# An antibody Fv against a DUF2442 protein

Target, a DUF2442 domain-containing protein from Bacillota: MEYEKIYVETLVRFPAEGGMRPVAVIWENGSRFEIDRIKFIDRAPARVSAVLPMRYTCVMGGREKYLYFEEEGLRWFVERERL

Starting Fv, heavy and light variable domains: VH: QVQLPESGPRLVKPSETLSLTCSVSGESISSINKYWTWIRQHPGKGLEWIGNILYSGRTYYSPSLKTRLTISIDTSKNQFYLRLNSATAADTAVYYCARDEEITLNGYPISVGMAVWGQGTTVTVSS VL: DIVMTQSPLSLPVTPGEPASISCRSSQSLTRDGAPISVDWYLQKPGQSPQLLIYLDSYRFSGVPDRFSGSGSGTYFTLKISRVEAEDVGVYYCMQDLQTPYTFGQGTKVEIK

Modelled complex:
């Protein structure tokens, strides 16, 4: 099964206490997907990246999903299964 | 100190609506990093997750209860609610509210599950 | 729905000895090296449940280090290295990988 990298617009809160907390992903068709919860953050490989991004294990729609952050360029991406 | 007292009628007649209130004290219910949760425990049995709600009103329900279940929130009263329509004897249980939450660990958010629980309230569904 | 099955259902213990409780899931909870979404709760007699372990192996604040969690795939374990009298009660595993979140049936730990 092959996967592709999809860069996504991401709404992010920057709390006064520091850090960043992604709150929603805006899909290419304009759809907004809420990030209800952050389960864990680690530096982990994606299938589609040679760089070791920060992986946000998120809850969206009641299920865990991975959202990746690339510090260089300040971009967010997801993996999508190619069919 | 955060407390989550449950309140509501202890006896519900079959076919009537089971209604409970969880009153949140010691913090604001309005937080994006918390899920306000209902759990129940049948007599002599284990725990059952019923569902949760965010301060925004978004909900997730157990499919087995979804058709009868409404969880709602009132941020101005700092309360969230359980309504279970068409009660039967099978709904007899101890009902808990709980706070499912993120914490900050070493500067990063991490989910810790249901770290705060109410004391529980027994609801009996009987003629 | 993910079914969580605990073993044993009853566990008589002698204080000072180790104890082990297992939990099996109906599908794998292991994902790409991410922390596993399994929590452990203790319900002491007459009390509400309390969180012990989250994300399979993380000890919640204030939980003694004699409690540890581990697991992978479909098999998860809570260990108590030296049981104390205050550890009696019913232990539950729970998955929160996906809704509906589901508990195991519980393991009653009691002093023999």
């Amino acid at each position: 099964m092959e996967y592709e990298k999809i860069y996504v617009e991401t709404l992010v809160r920057f709390p006064a206490e520091g850090g960043m907390r992604p709150v929603a992903v805006i899909w290419e068709n304009g759809s907004r997907f809420e990030i209800d919860r952050i389960k864990f953050i680690d530096r982990a490989p994606a299938r589609v990246s040679a760089v070791l991004p920060m992986r946000y294990t998120c809850v969206m729609g009641g299920r865990e999903k991975y959202l990746y952050f690339e510090e260089e360029g300040l971009r967010w991406f997801v993996e999508r299964e190619r069919l | 100190q955060v407390q989550l007292p449950e309140s509501g009628p202890r006896l519900v007649k079959p076919s009537e609506t089971l209604s409970l209130t969880c009153s949140v004290s010691g913090e604001s219910i309005s937080s994006i990093n918390k899920y306000w949760t209902w759990i129940r425990q049948h007599p002599g049995k284990g725990l059952e997750w019923i569902g949760n709600i965010l301060y925004s009103g978004r909900t997730y329900y157990s499919p087995s209860l979804k058709t009868r279940l409404t969880i709602s929130i009132d941020t101005s009263k700092n309360q969230f609610y359980l309504r279970l329509n068409s009660a039967t004897a099978a709904d007899t249980a101890v009902y808990y509210c709980a706070r499912d939450e993120e914490i900050t660990l070493n500067g990063y958010p991490i989910s810790v599950g249901m770290a705060v629980w109410g004391q529980g309230t027994t609801v009996t569904v009987s003629s | 729905d993910i079914v969580m099955t605990q073993s044993p259902l009853s566990l008589p213990v002698t204080p000072g000895e180790p104890a082990s409780i297992s939990c099996r899931s109906s599908q794998s909870l292991t994902r790409d090296g991410a922390p596993i979404s399994v929590d452990w709760y203790l319900q002491k007699p007459g009390q509400s449940p309390q969180l012990l372990i989250y994300l399979d192996s993380y000890r919640f604040s204030g939980v003694p280090d004699r409690f540890s969690g581990s697991g992978s795939g479909t098999y998860f374990t809570l260990k108590i290295s030296r049981v104390e009298a205050e550890d009696v009660g019913v232990y539950y595993c729970m998955q929160d990988l996906q809704t509906p979140y589901t508990f195991g049936q519980g393991t009653k730990v009691e002093i023999k």

The site lies mostly on strands: target residues 34–41, flanked by R13, R21 and residues 61–66, with R47 and R55 near the light chain. Each chain is numbered sequentially, without an antibody numbering scheme.

Nothing here was measured, and all structures and outcomes are computed predictions. Each round mutates the parent, meaning the best design so far.

## Heavy CDR3 and light CDR3

Round 1. What is heavy S111Y likely to do to binding?

Prediction: Likely enhance it. The serine hydrogen-bonds to target R37 and the backbones of I38 and K39. Tyrosine instead packs on R37, pairs backbones with I38 and hydrogen-bonds to R21, while heavy L105 settles on target F40 and heavy P109 shifts to R21. The gain may come from this wider repositioning of the loop. The variant becomes the parent.

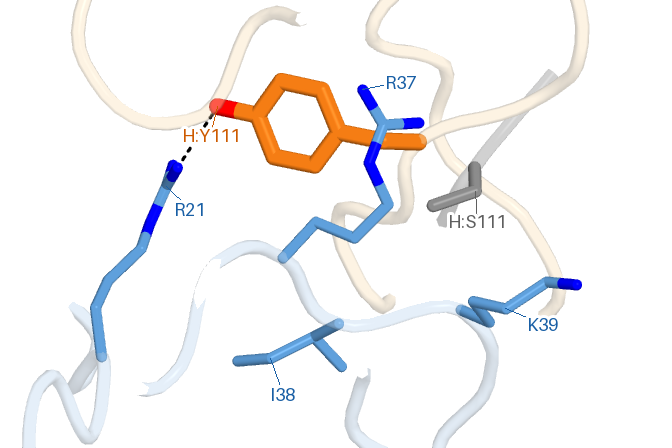
Heavy S111Y by target R21, R37, I38 and K39, with the old side chain gray, the new one orange and the target blue. The close-ups each come from a single predicted structure, whose polar contacts are dashed; only those that persist from model to model count as bonds in the text.

Round 2. With heavy Y108F and light D96N, how would the binder fare?

Prediction: Likely far worse than the parent. Phenylalanine keeps the tyrosine's packing on target I41 and M54, but asparagine reduces a salt bridge with target K39 to a hydrogen bond. The lost charge is the likelier cause, though it is not tested alone.

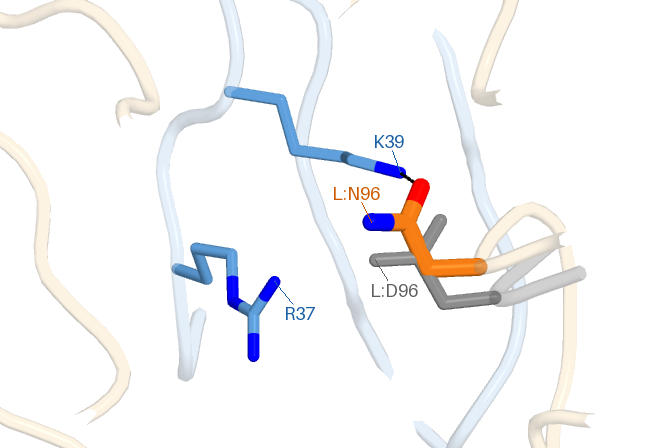
Light D96N by target R37 and K39.

Round 3. How does heavy E102Q stack up against the parent?

Prediction: Behind it. Glutamate forms a salt bridge with target R21, whereas glutamine holds no lasting contact. Their shapes are similar, so the charge appears to matter.

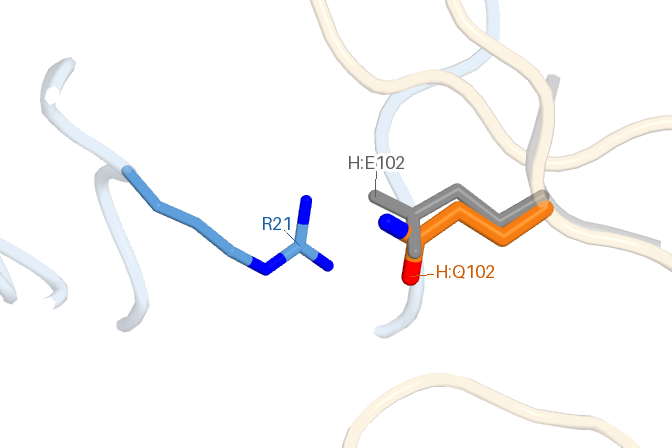
Heavy E102Q by target R21.

## The light-chain loops and their heavy-chain partners

Round 4. Should heavy R58K with light D32Y be a priority to make?

Prediction: No, expected binding falls sharply. Lysine preserves the salt bridge with target D36 but loses the packing on E34. Tyrosine gives up a salt bridge with target R47 and contact with Y66, lying against P45 and R47 instead. Either loss could be responsible.

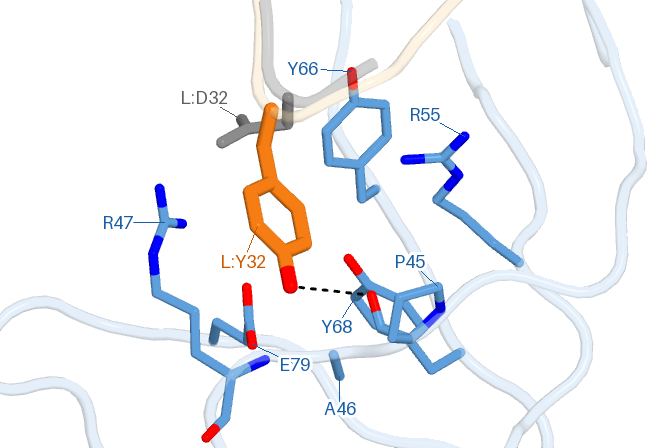
Light D32Y among target P45, R47, R55 and Y66.

Round 5. What are heavy K34S and light S37F likely to do to binding?

Prediction: Likely diminish it. Heavy position 34 only grazes target R37 with either residue. Light S37 hydrogen-bonds to target K39 and E64, while phenylalanine merely packs against them and T57. Two charged groups thus lose a polar partner, which plausibly explains the drop.

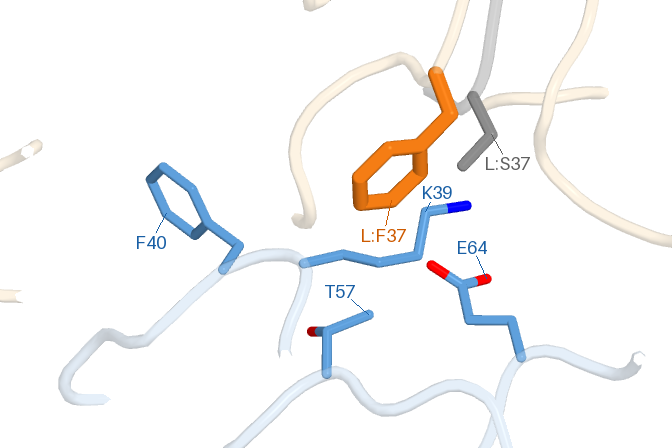
Light S37F among target K39, F40, T57 and E64.

Round 6. Were the binder to carry light Q98E, how would it fare?

Prediction: Likely on par with the parent, which stays. A hydrogen bond to target R63 becomes a salt bridge, perhaps too exposed to water to add much. Heavy Y111 also loses its bond to target R21, suggesting that bond is dispensable.

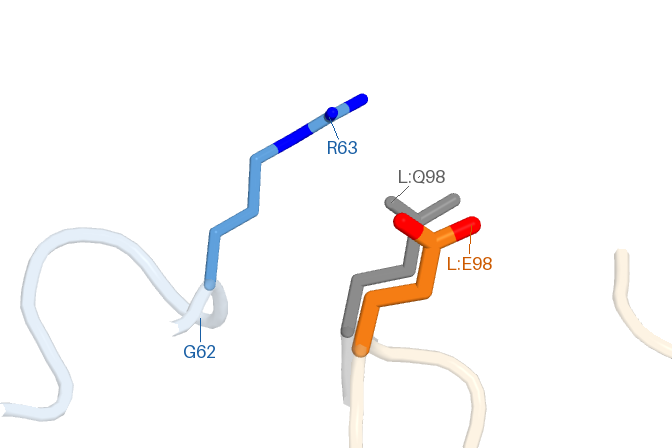
Light Q98E by target G62 and R63.

Round 7. How does heavy Y111T with light G33D compare on binding?

Prediction: Ahead of the parent, and both mutations carry forward. Threonine drops the bond to target R21 but keeps the R37 packing and backbone pairing with I38, so a ring seems unnecessary. Aspartate turns glycine's glancing contact with target R55 into a salt bridge. That is an appealing explanation, but either mutation could contribute.

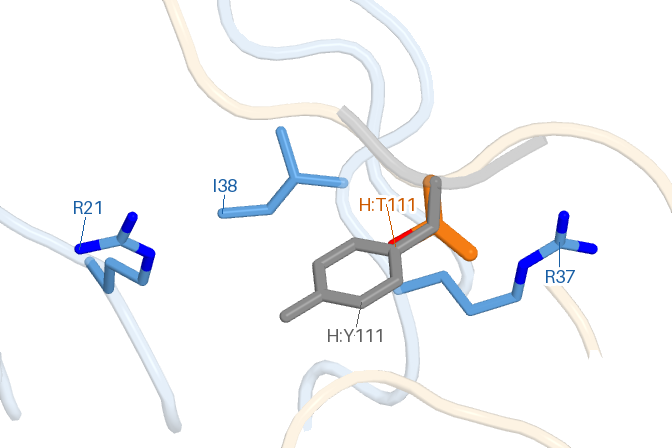
Heavy Y111T by target R21, R37 and I38.

## Heavy CDR3 along the target strand

Round 8. Is heavy I110V worth prioritizing?

Prediction: No, modelled binding drops steeply. Isoleucine packs on target K39 and F40, while valine, one carbon shorter, makes no stable contact. Light R31 also loses its salt bridge with target E64 and its packing on E64 and Y66. The isoleucine may help seat the whole Fv.

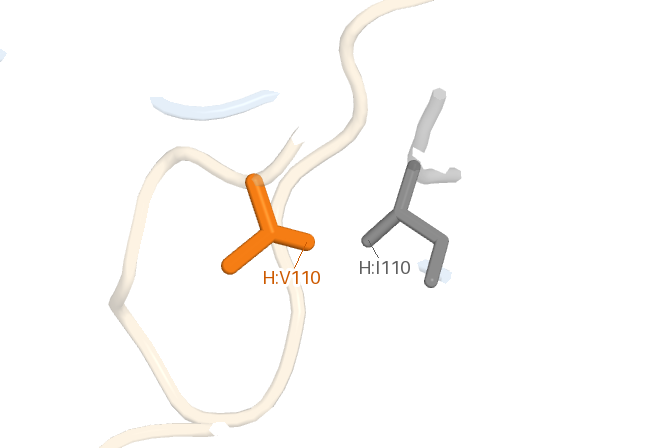
Heavy I110V, with the parent overlaid on the variant's pose.

Round 9. What is heavy P109G/I110S likely to do to binding?

Prediction: Likely diminish it greatly, with no reliable placement on the target. In the parent, proline rests on target R21 and isoleucine on K39 and F40. Glycine and serine remove nonpolar surface and probably loosen the loop.

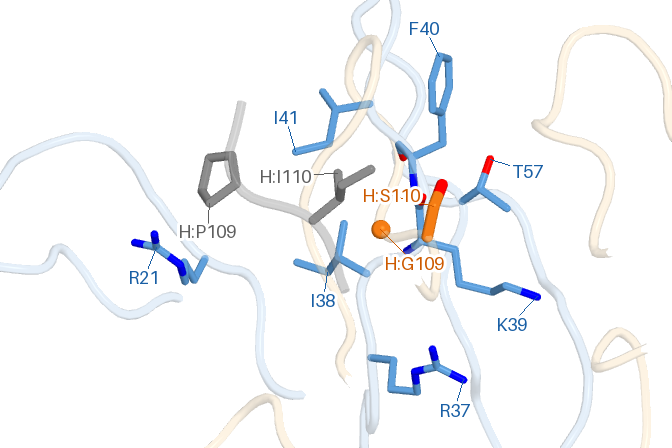
Heavy P109G/I110S overlaid on the parent's pose, by target R21 and R37 through I41.

Round 10. How would a binder carrying heavy G113R fare?

Prediction: Likely level with the parent, which is kept. Glycine just brushes target R37. Arginine packs on it but brings a like charge close, and heavy D100 loses its salt bridge to R37. New contacts, including heavy I110 on target I38, may offset that cost.

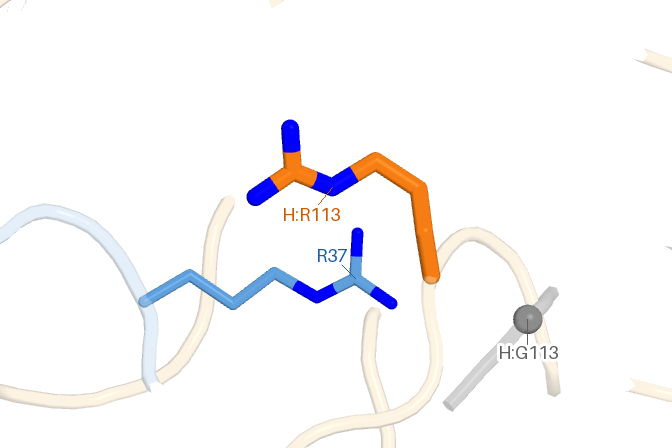
Heavy G113R by target R37.

## Around target D36 and residues 61–66

Round 11. How does light D32Q/T99Y stack up?

Prediction: Far behind the parent, and the modelled complex is uncertain. Glutamine cannot keep the aspartate's salt bridge with target R47, and tyrosine adds bulk where threonine pairs backbones with target G62. Both replacements of light D32 fare badly, though each has a companion mutation.

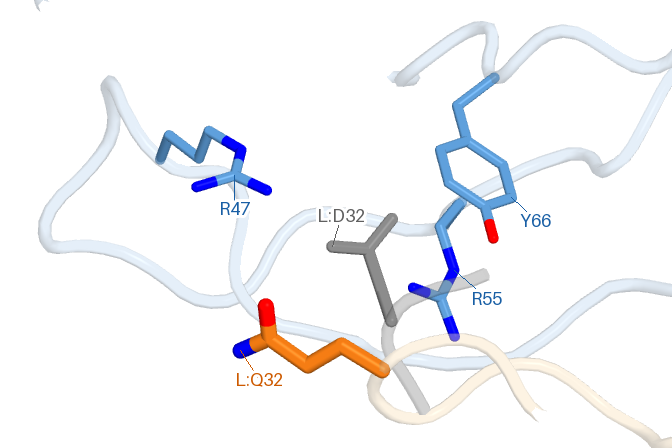
Light D32Q by target R47, R55 and Y66.

Round 12. Should heavy Y35E with light S37R move up the list to make?

Prediction: No, computed binding falls a long way. Glutamate gains a salt bridge with target R37 but abandons the tyrosine's packing and hydrogen bond on D36. Arginine replaces serine's two hydrogen bonds with a bridge to target E64, while pressing against positive K39. Light D33 also loses target R55. The new ion pairs apparently cannot repay the disruption.

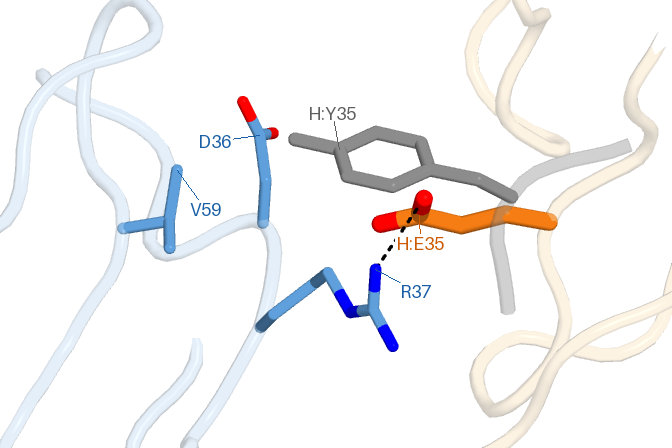
Heavy Y35E by target D36, R37 and V59.

Round 13. What are heavy W36S and light L97A likely to do to binding?

Prediction: Likely enhance it, making this the new parent. Heavy position 36 has no sustained target contact before or after, and alanine only skims target E64, where leucine packed. Elsewhere, heavy N33 and Y60 gain hydrogen bonds to the backbones of target I35 and G62, and heavy I32 packs on R21. Smaller side chains may let the loops settle, but the mutated residues' own contacts do not explain the gain.

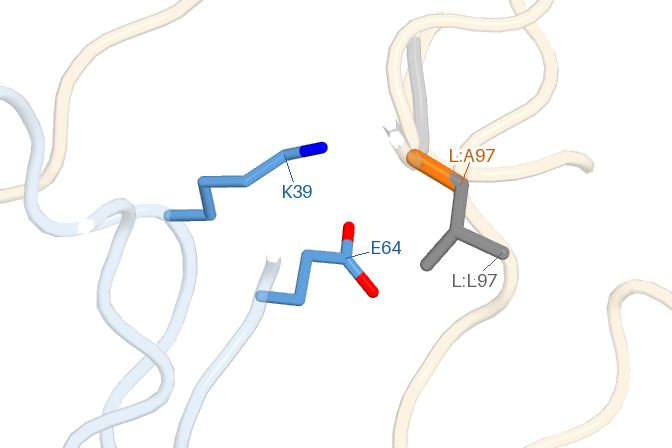
Light L97A by target K39 and E64.

Round 14. Were the binder to carry heavy Y35F/Y108W, how would it fare?

Prediction: Likely about the same, so the parent remains. Phenylalanine loses the hydrogen bond to target D36 but still packs on D36 and R37. Tryptophan covers target I41 and M54 as tyrosine does. At both positions the ring seems to matter more than the hydroxyl.

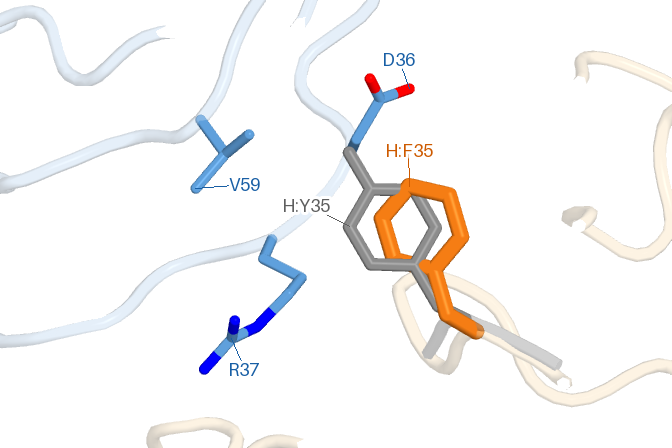
Heavy Y35F by target D36, R37 and V59.

Round 15. Where does heavy L54R with light A34Y stand on binding?

Prediction: Well behind the parent, without a trustworthy binding pose. Leucine packs on target D36 and alanine on target Y66 in the parent. Both replacements are larger, so crowding is possible, but there are no dependable new contacts to confirm it.

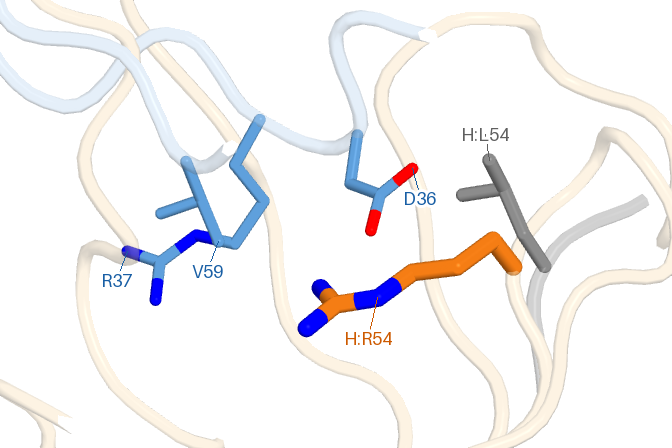
Heavy L54R overlaid on the parent's pose, by target D36, R37 and V59.

## Light CDR2 and the CDR3 loops

Round 16. Does heavy P109V with light L55I deserve priority?

Prediction: No, expected binding falls heavily and the pose is unreliable. Light L55 only grazes target K39 and F40, whereas heavy P109 packs on target R21. As in round 9, removing proline may cost the loop its shape, although neither round isolates it.

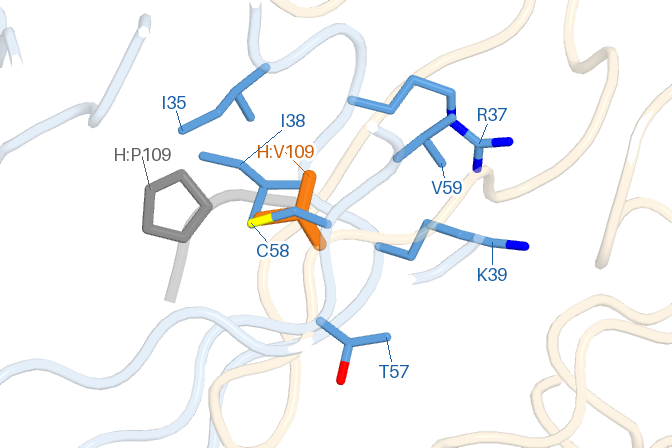
Heavy P109V overlaid on the parent's pose, near target I35, R37, I38 and K39.

Round 17. What is light L55E/Y101M likely to do to binding?

Prediction: Likely diminish it. Glutamate gains a salt bridge with target K39 but sits close to negative E64, and repulsion may outweigh the gain. Light position 101 swaps faint contact with target V59 for faint contact with R37, and could also contribute.

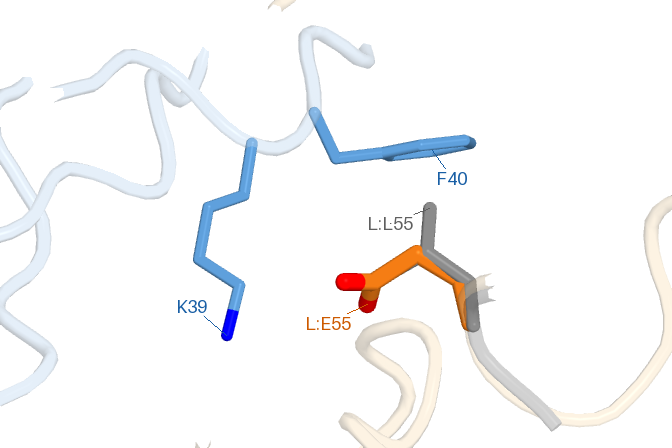
Light L55E by target K39 and F40.

## What the target wants

The best design comes from round 13 and carries heavy W36S/S111T and light G33D/L97A. It is predicted to bind far better than the start, with a confidently modelled interface.

Final sequence: VH: QVQLPESGPRLVKPSETLSLTCSVSGESISSINKYSTWIRQHPGKGLEWIGNILYSGRTYYSPSLKTRLTISIDTSKNQFYLRLNSATAADTAVYYCARDEEITLNGYPITVGMAVWGQGTTVTVSS VL: DIVMTQSPLSLPVTPGEPASISCRSSQSLTRDDAPISVDWYLQKPGQSPQLLIYLDSYRFSGVPDRFSGSGSGTYFTLKISRVEAEDVGVYYCMQDAQTPYTFGQGTKVEIK

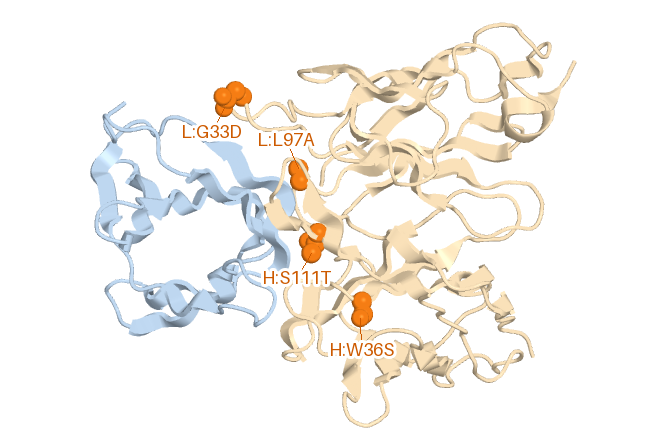
The final complex, with the target pale blue, the binder pale orange and side chains that differ from the start as orange spheres.

The predictions favor a heavy CDR3 that lies along the target strand, with isoleucine at 110 against target K39 and F40, probably proline at 109, and the backbone of 111 paired with target I38. They also favor acids facing the target's basic residues: heavy E102 for R21 and, on evidence from paired mutations, light D32 for R47, D33 for R55 and D96 for K39.

Aromatic rings suit heavy 35, over target D36 and R37, and heavy 108, over I41 and M54. Light 37 appears to need a small polar side chain between target K39 and E64.

The predictions argue against shortening heavy I110, neutralizing those acids, or adding bulk at heavy 54 and light 34 together. A new salt bridge is no guarantee of improvement, especially where it puts a charge beside a like one on the target.